Student: The target is a TF-B3 domain-containing protein from Euphorbiaceae.

Target sequence: MATAEPNKTPQLNQISNFPIDGEVKYLFTKSLSNGDMVGGLTLIGESHNFFRRGIPNSLSNEIGGIGLDVEIFTPNGKIWNKLRYDHANKIFKLDGIEWDDVVTKNQLKVGDEIDCFSLYHAEVGPQGILSLLVQKAAKEDSDSELMHAAGEK

Starting binder sequence: QEEEEEEMEELIEEIARIVESSSSAEELLEGFREAAERNSRLQVYERFRAYGSEDRDLESLLRFLSRVFGGSSERYRALLSRLEEKIERLRQ

This is the structural model for those sequences.
Amino acid sequence: MATAEPNKTPQLNQISNFPIDGEVKYLFTKSLSNGDMVGGLTLIGESHNFFRRGIPNSLSNEIGGIGLDVEIFTPNGKIWNKLRYDHANKIFKLDGIEWDDVVTKNQLKVGDEIDCFSLYHAEVGPQGILSLLVQKAAKEDSDSELMHAAGEK
Amino acid sequence: QEEEEEEMEELIEEIARIVESSSSAEELLEGFREAAERNSRLQVYERFRAYGSEDRDLESLLRFLSRVFGGSSERYRALLSRLEEKIERLRQ
Repeated sequence: MATAEPNKTPQLNQISNFPIDGEVKYLFTKSLSNGDMVGGLTLIGESHNFFRRGIPNSLSNEIGGIGLDVEIFTPNGKIWNKLRYDHANKIFKLDGIEWDDVVTKNQLKVGDEIDCFSLYHAEVGPQGILSLLVQKAAKEDSDSELMHAAGEK
Repeated sequence: QEEEEEEMEELIEEIARIVESSSSAEELLEGFREAAERNSRLQVYERFRAYGSEDRDLESLLRFLSRVFGGSSERYRALLSRLEEKIERLRQ
């Protein structure tokens, strides 16, 4: 039997009034790169894992085309950004300068770990409403793994 | 199926009346809030609006309604154009 991939839940104590009445799913954890500090965020994951984990497949045409407007919730504010598939690099991106506000207001730095979650309300509109939640990753009892990875920075 | 189309048409007409009758950002958002009491599709927006800064509420409203109406009907596109123009005028 295949092992389930790691599952996380949002740290709601960091985000007051987060609308949790939709379907929430963990998408990924990422260490921020230099490219993630300006103009948008590169999302981790091969395309089928991305849709398998929490992005409804019915949204794939818009994401692969002109991009899907999504609202991004963070501990220190929310923004609208465009979720796009970058065909040249075969990666998903949050594309837009509004991401820079998230970086500033949440004091994000290169090397910080963030968690990303999807929030989906299937009953709203013909395709539903997709939103994202981005927050710094929780400190966990995984220090032994951090010790093994310490030389990679 | 016919009931869903009538519900959508009624929602479009309600939003159009709110856009036409509002003379300030506060009136526009209040009208939308009142409409949300009668329409479950709009209730999600009120929960999203409560989270975060209100100074972007009009932009959020426009983007949210683009998702709610989702289709390509001429009435939907006309409604969104009128809303966008209204928001620009209210920001001045």

Tutor: All structures and outcomes here are computed predictions, with no experimental check.

Student: The first candidate is R63H. The binder's Arg63, on helix 4, rests against the target's Trp80. True or false: this change would boost predicted affinity.

Tutor: True, predicted affinity goes up, and this becomes the running best. His63 keeps the target's Trp80 and adds its Asp69, although binder Arg67 leaves target Leu68. A compact ring may fit this spot better than a long, flexible chain.

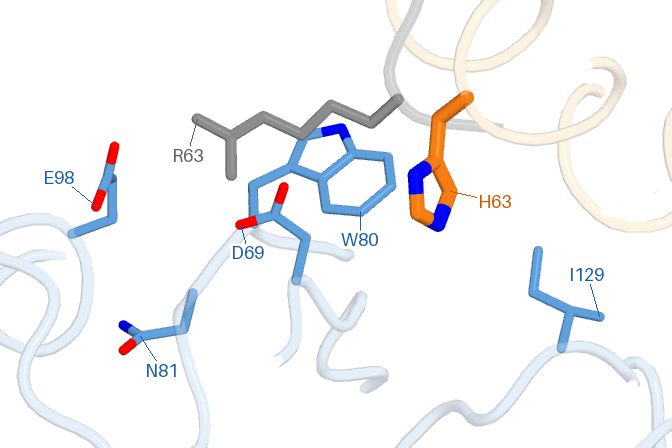
R63H near target Asp69 and Trp80, with the old side chain gray, the new one orange and target residues blue. These views use one predicted model apiece and draw its polar contacts as dashes; the discussion ignores those that don't recur across predictions.

Student: Binder Arg56, in a loop, only grazes target Trp80. Is R56L likely to gain or lose affinity?

Tutor: Likely to lose a great deal. The binder no longer has a reliable placement on the target. So faint a contact doesn't explain so large a loss.

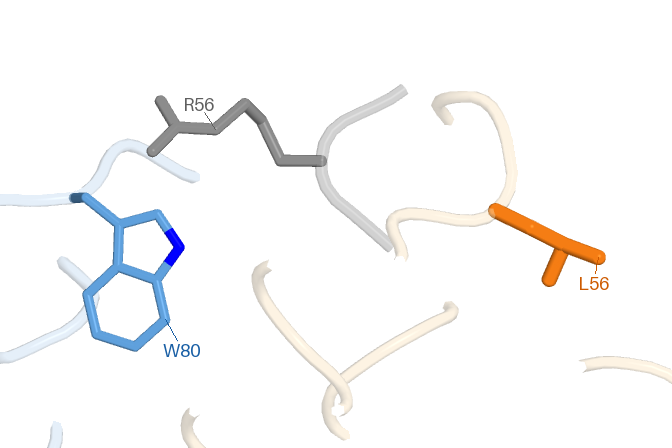
R56L overlaid on the earlier design's pose, beside target Trp80.

Student: Binder Tyr51, on helix 3, lies against the target's Ile15 through Phe18, Phe73, Gly77 and Lys78, and hydrogen-bonds to its Thr74 backbone. Would Y51N make the binder better?

Tutor: Probably not; it looks far worse, and no convincing complex emerges. Small, polar asparagine presumably cannot cover the surface that the aromatic ring does.

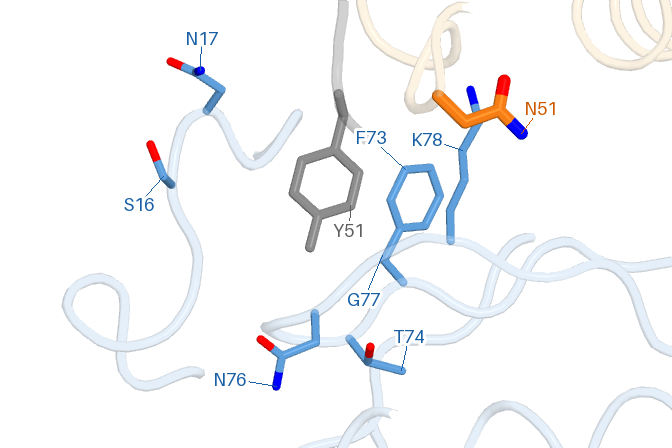
Y51N overlaid on the earlier design's pose, near target Asn17, Phe73, Thr74 and Lys78.

Student: Binder Arg49 on helix 3 brushes target Lys78, while binder Ser60 on helix 4 hydrogen-bonds to target Glu71 and Trp80. Any predicted binding penalty from R49Q with S60N?

Tutor: Yes, a large predicted penalty, with the binding arrangement left uncertain. Asparagine might disturb serine's hydrogen bonds, but either change could be responsible.

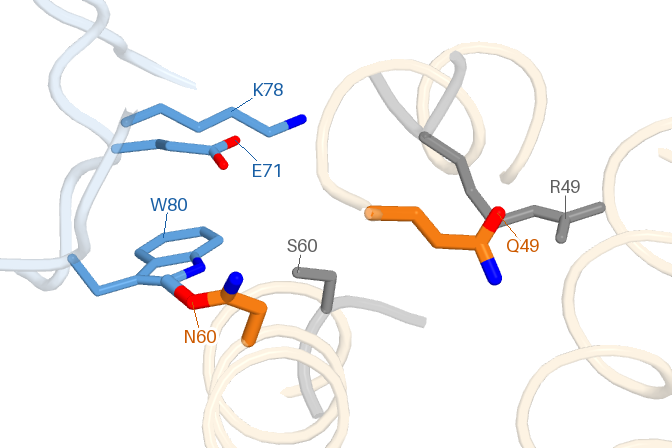
S60N and R49Q with target Glu71, Lys78 and Trp80.

Student: Y51M replaces that broadly packed tyrosine, and V68M replaces a helix 4 valine that skims target Val124, Gly125 and Pro126. True or false: together they would raise modelled affinity.

Tutor: False; modelled affinity goes down. Met68 settles against target Val124, but Met51 retains only target Ile15, Asn17 and Phe73 and lacks the hydrogen bond. Losing the ring is a plausible cause, though the two effects aren't separated.

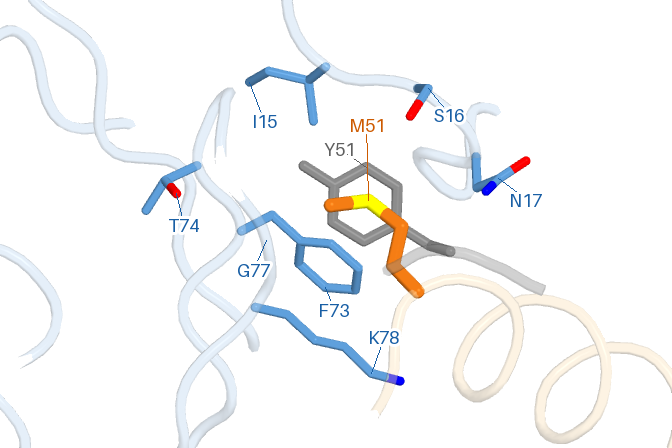
Y51M among target Ile15, Asn17, Phe73 and Thr74.

Student: Binder Arg47 on helix 3 forms a salt bridge with target Asp21, and binder Phe64 on helix 4 touches target Val124 and Ile129. Assess whether R47N with F64Y is likely to gain or lose affinity.

Tutor: Likely neither; affinity probably holds, and the running best stands. Asn47 hydrogen-bonds to the target's Asp21 and touches its Pro19, while Tyr64 keeps the same partners and binder Tyr51 sheds some packing. The new hydrogen bond may partly replace the salt bridge.

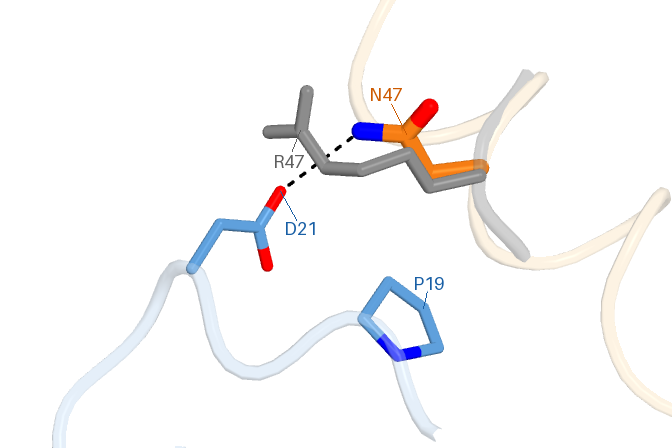
R47N beside target Pro19 and Asp21.

Student: On the binder's helix 3, Arg41 hydrogen-bonds to the backbone of target Glu123. Binder Phe48 sits against target Pro19, Phe73, Leu119 and His121, with a backbone hydrogen bond to target Lys78. Would R41A with F48H improve the binder?

Tutor: Probably, yes, and both join R63H in the running best. Ala41 merely brushes target Val124. His48 keeps the target's Pro19 and Phe73 and gains a hydrogen bond to its Asp21. Binder Phe64 also picks up target Trp80, and binder Arg67 regains target Leu68, though binder Tyr51 loses some packing. A polar ring may suit a greasy patch bordered by an acid, but neither change can take sole credit.

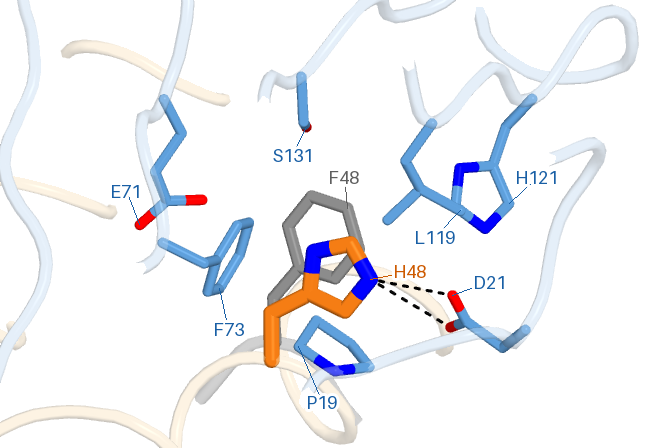
F48H among target Pro19, Asp21, Phe73, Leu119 and His121.

Student: Binder Val44 on helix 3 leans on target His121, and binder Ser60 touches and hydrogen-bonds to target Trp80. Is a binding penalty expected from V44N with S60V?

Tutor: Yes, a heavy one is expected, and there is no trustworthy bound arrangement to inspect. Burying a polar amide in valine's place could be costly, although this pair alone can't assign the blame.

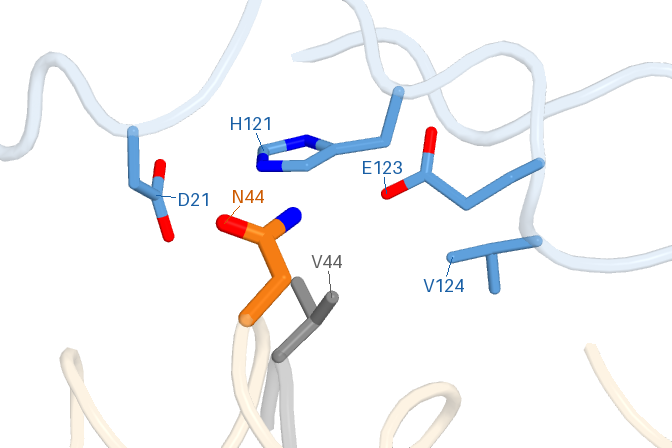
V44N overlaid on the earlier design's pose, near target His121 and Val124.

Student: Binder Tyr51 now contacts target Asn17, Phe18, Pro19, Phe73 and Lys78. True or false: Y51H would boost predicted affinity.

Tutor: False; predicted affinity stays level, so tyrosine remains. His51 keeps all those partners except Lys78. Binder His63 gains a hydrogen bond to target Asp69, while binder Phe64 leaves target Trp80. Given the asparagine and methionine candidates, a flat ring seems to be what matters here.

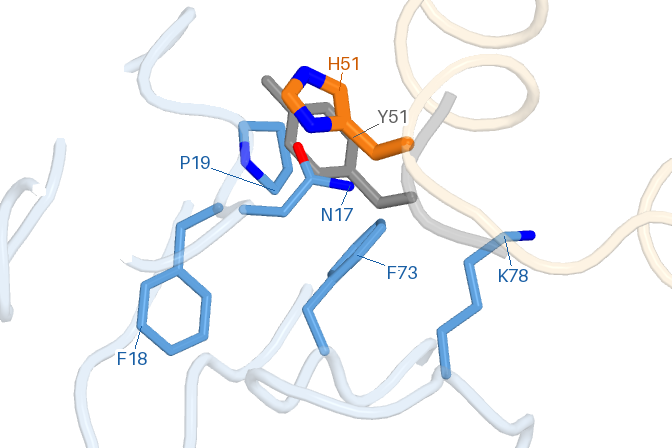
Y51H with target Asn17, Phe18, Pro19, Phe73 and Lys78.

Student: Binder Glu4, on helix 1, makes no lasting contact with the target. Is E4K likely to gain or lose affinity?

Tutor: Likely to gain, and it enters the running best. Lys4 hydrogen-bonds to the backbone of target Ala122 and Gly125 and lies along target Glu123. Binder Arg67 adds a hydrogen bond to target Gln127, and binder Val68 meets target Val124. Lysine can donate hydrogen bonds to backbone carbonyls, and its charge probably suits this acidic loop better than glutamate's.

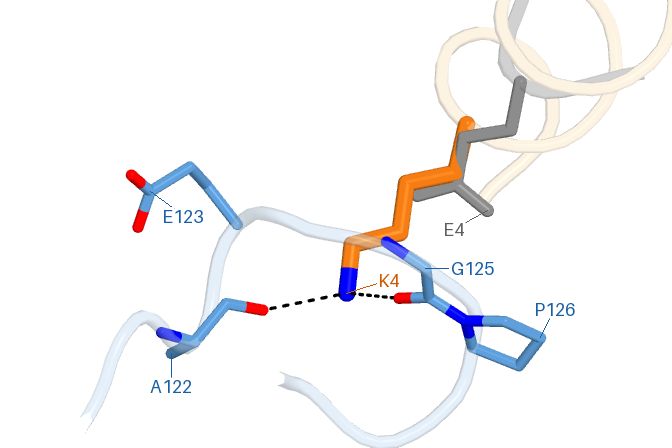
E4K beside target Ala122, Glu123, Gly125 and Pro126.

Student: Binder Val44 still rests on target His121, and binder Arg49 hardly reaches target Lys78. Would V44Y with R49K make the binder better?

Tutor: Probably not; it looks much worse. Lys49 stays marginal, while Tyr44 spreads over target Pro19, His121, Val124 and Ile129. Despite gains elsewhere, binder Arg47, His48 and Tyr51 lose packing against target Asp21, Phe73 and Asn17, respectively. The bulky ring may be shifting helix 3.

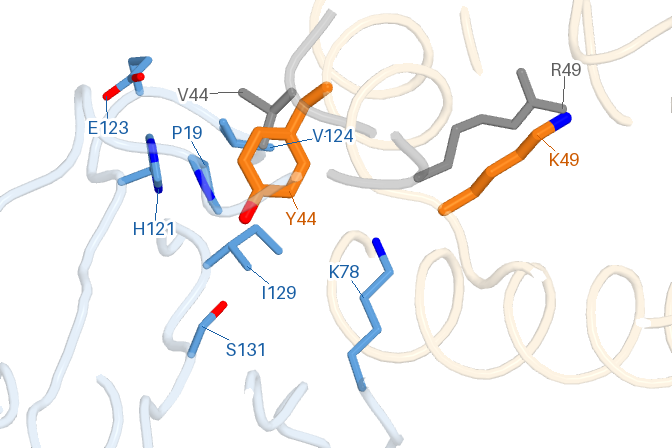
V44Y and R49K with target Pro19, Lys78, His121, Val124 and Ile129.

Student: The binder's Arg49 and its loop residue Gly52 both just skim target Lys78. Any predicted binding penalty from R49K with G52D?

Tutor: None predicted, and no bonus either, so neither is kept. Lys49 remains peripheral, Asp52 lies against target Lys78, and binder Tyr51 hydrogen-bonds to the backbone of target Thr74. The opposite charges form no salt bridge, perhaps explaining why their meeting adds little.

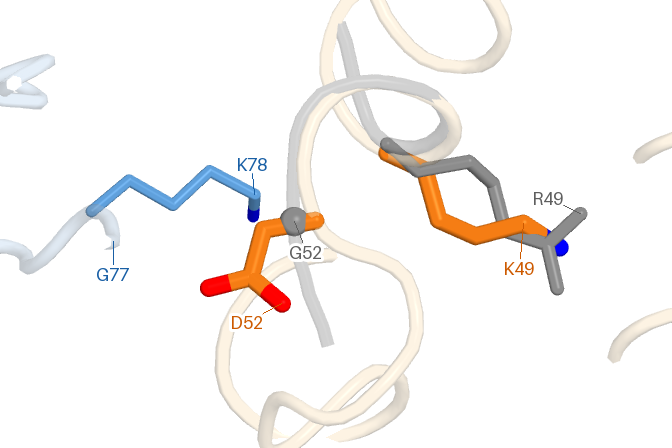
G52D and R49K beside target Gly77 and Lys78.

Student: Binder Ser66, on helix 4, has no consistent target partner. True or false: S66R would raise computed affinity.

Tutor: False; computed affinity falls. Arg66 finds no partner either. Some contacts appear elsewhere, but binder Lys4 slips off target Glu123, and target Trp80 loses its hydrogen bond with binder Ser60 and its packing with binder Phe64. The contacts don't reveal how this change causes that.

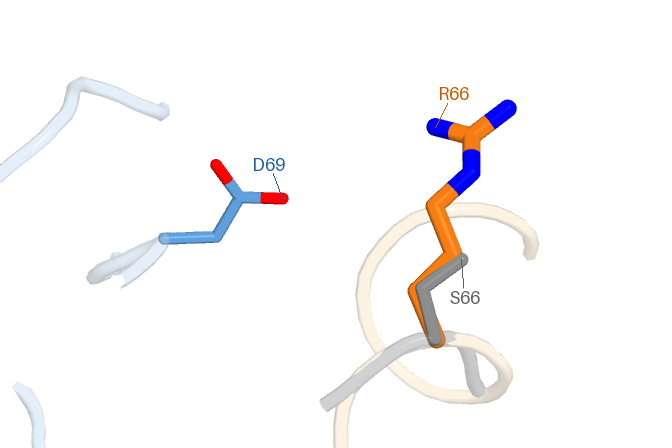
S66R with target Asp69.

Student: Binder Lys4 holds target Ala122, Glu123 and Gly125, and binder Val68 touches target Val124. Assess whether K4N with V68Y is likely to gain or lose affinity.

Tutor: Likely to lose affinity. Tyr68 covers target Val124, Gly125 and Ile129, but Asn4 only grazes the loop, and binder Arg67 loses its salt bridge to target Glu62. Asparagine is probably too short to replace lysine, though the tyrosine may share the blame.

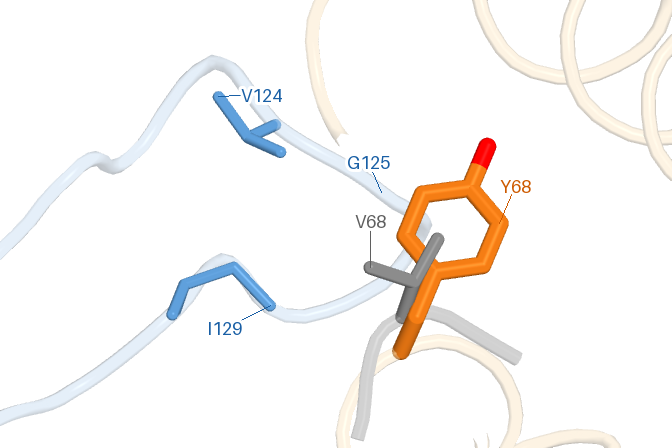
V68Y beside target Val124, Gly125 and Ile129.

Student: Would V44Y alone, replacing the valine that sits on target His121, make the binder better?

Tutor: Probably not; it looks far worse. Tyr44 reaches target His121, Val124 and Ile129, while binder Tyr51 comes away from target Asn17, Phe18 and Pro19. So the tyrosine is harmful without R49K, plausibly because it wedges helix 3 out of place.

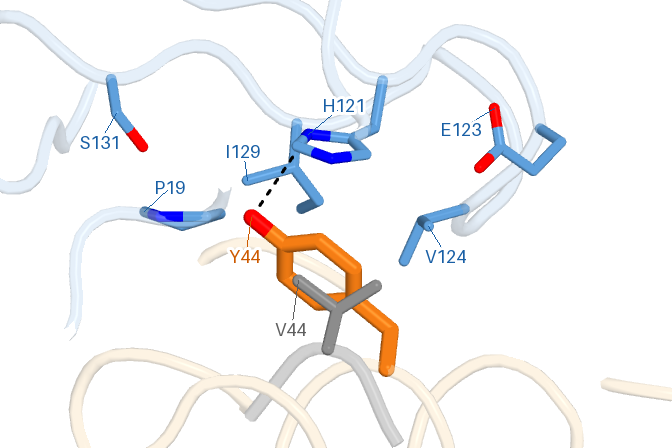
V44Y among target Pro19, His121, Val124 and Ile129.

Student: Binder His48 touches the target's Pro19 and Phe73, hydrogen-bonds to its Asp21 and makes a backbone hydrogen bond to its Lys78. Any modelled binding penalty from H48Y?

Tutor: Yes, a penalty is predicted. Tyr48 adds packing with target Leu119 and a hydrogen bond to target His121, but gives up Asp21. Phenylalanine lacks that bond too, which suggests it is worth more than extra bulk.

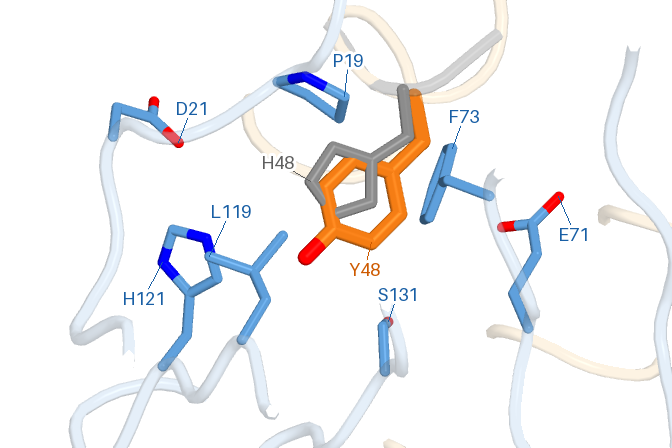
H48Y among target Pro19, Asp21, Phe73, Leu119 and His121.

Student: Binder Ser60 hydrogen-bonds to target Trp80. True or false: S60V alone would boost predicted affinity.

Tutor: False; predicted affinity holds steady, and serine stays. Val60 nestles against target Glu71 and Trp80, perhaps making up for the hydrogen bond. Binder Lys4 loses its loop contacts as others form elsewhere. This points to V44N as the trouble in the earlier pair, although that candidate lacks E4K.

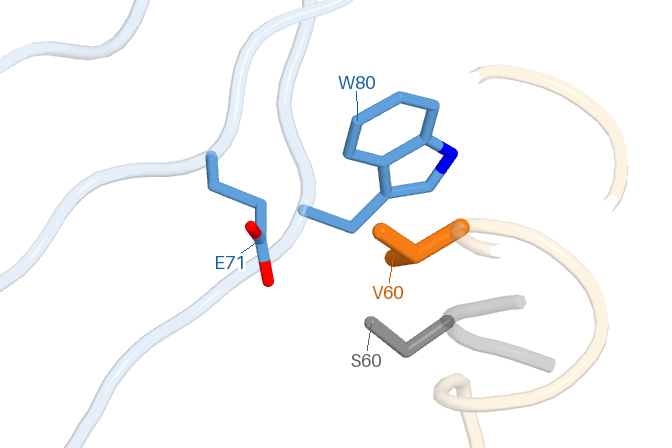
S60V beside target Glu71 and Trp80.

Student: Binder Phe64 now rests on target Trp80. Is F64W likely to gain or lose affinity?

Tutor: Likely to lose. Trp64 keeps the target's Trp80 and adds its Ile129, but binder Lys4 lets go of target Ala122 and Glu123, and binder Val68 leaves target Val124. The larger ring may push the binder away from that loop.

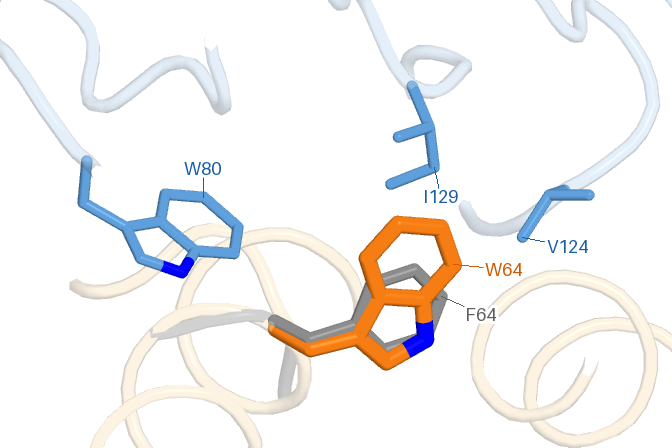
F64W with target Trp80, Val124 and Ile129.

Student: Which design comes out best overall?

Tutor: The one carrying E4K, R41A, F48H and R63H. It is predicted to be far better than the start, and its interface is modelled with confidence.

Final binder sequence: QEEKEEEMEELIEEIARIVESSSSAEELLEGFREAAERNSALQVYERHRAYGSEDRDLESLLHFLSRVFGGSSERYRALLSRLEEKIERLRQ

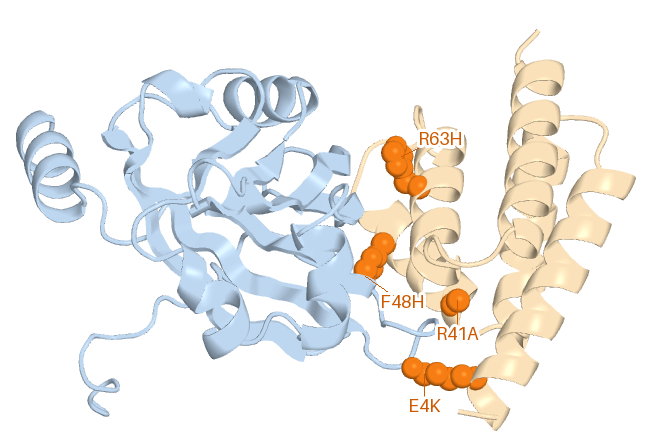
The whole final complex, with the target pale blue, the binder pale orange and side chains that differ from the start as orange spheres.

Student: What does this target want from a binder?

Tutor: On the binder's helix 3, the predictions favor a small hydrophobic residue at 44 against target His121, and a ring at 51, tyrosine or histidine, over target Asn17 to Pro19 and Phe73. They favor histidine at 48, which both packs and hydrogen-bonds to target Asp21. Binder Arg47 pairs with that same acid, though asparagine is tolerated there alongside F64Y.

On helix 4, they favor serine or valine at 60, histidine at 63 and phenylalanine at 64, gathered around target Trp80, with binder Arg67 bridging to target Glu62 and binder Val68 on target Val124. From helix 1, a long, positive lysine at 4 reaches the backbone of the target's Ala122 to Gly125 loop.

They argue against tyrosine, and probably asparagine, at binder position 44, against losing the ring at 51, and against larger rings at 48 or tryptophan at 64. R56L and S66R also fare poorly despite little direct contact. Bigger side chains often touch more of this target while loosening contacts elsewhere, so the predictions favor a close fit over added bulk.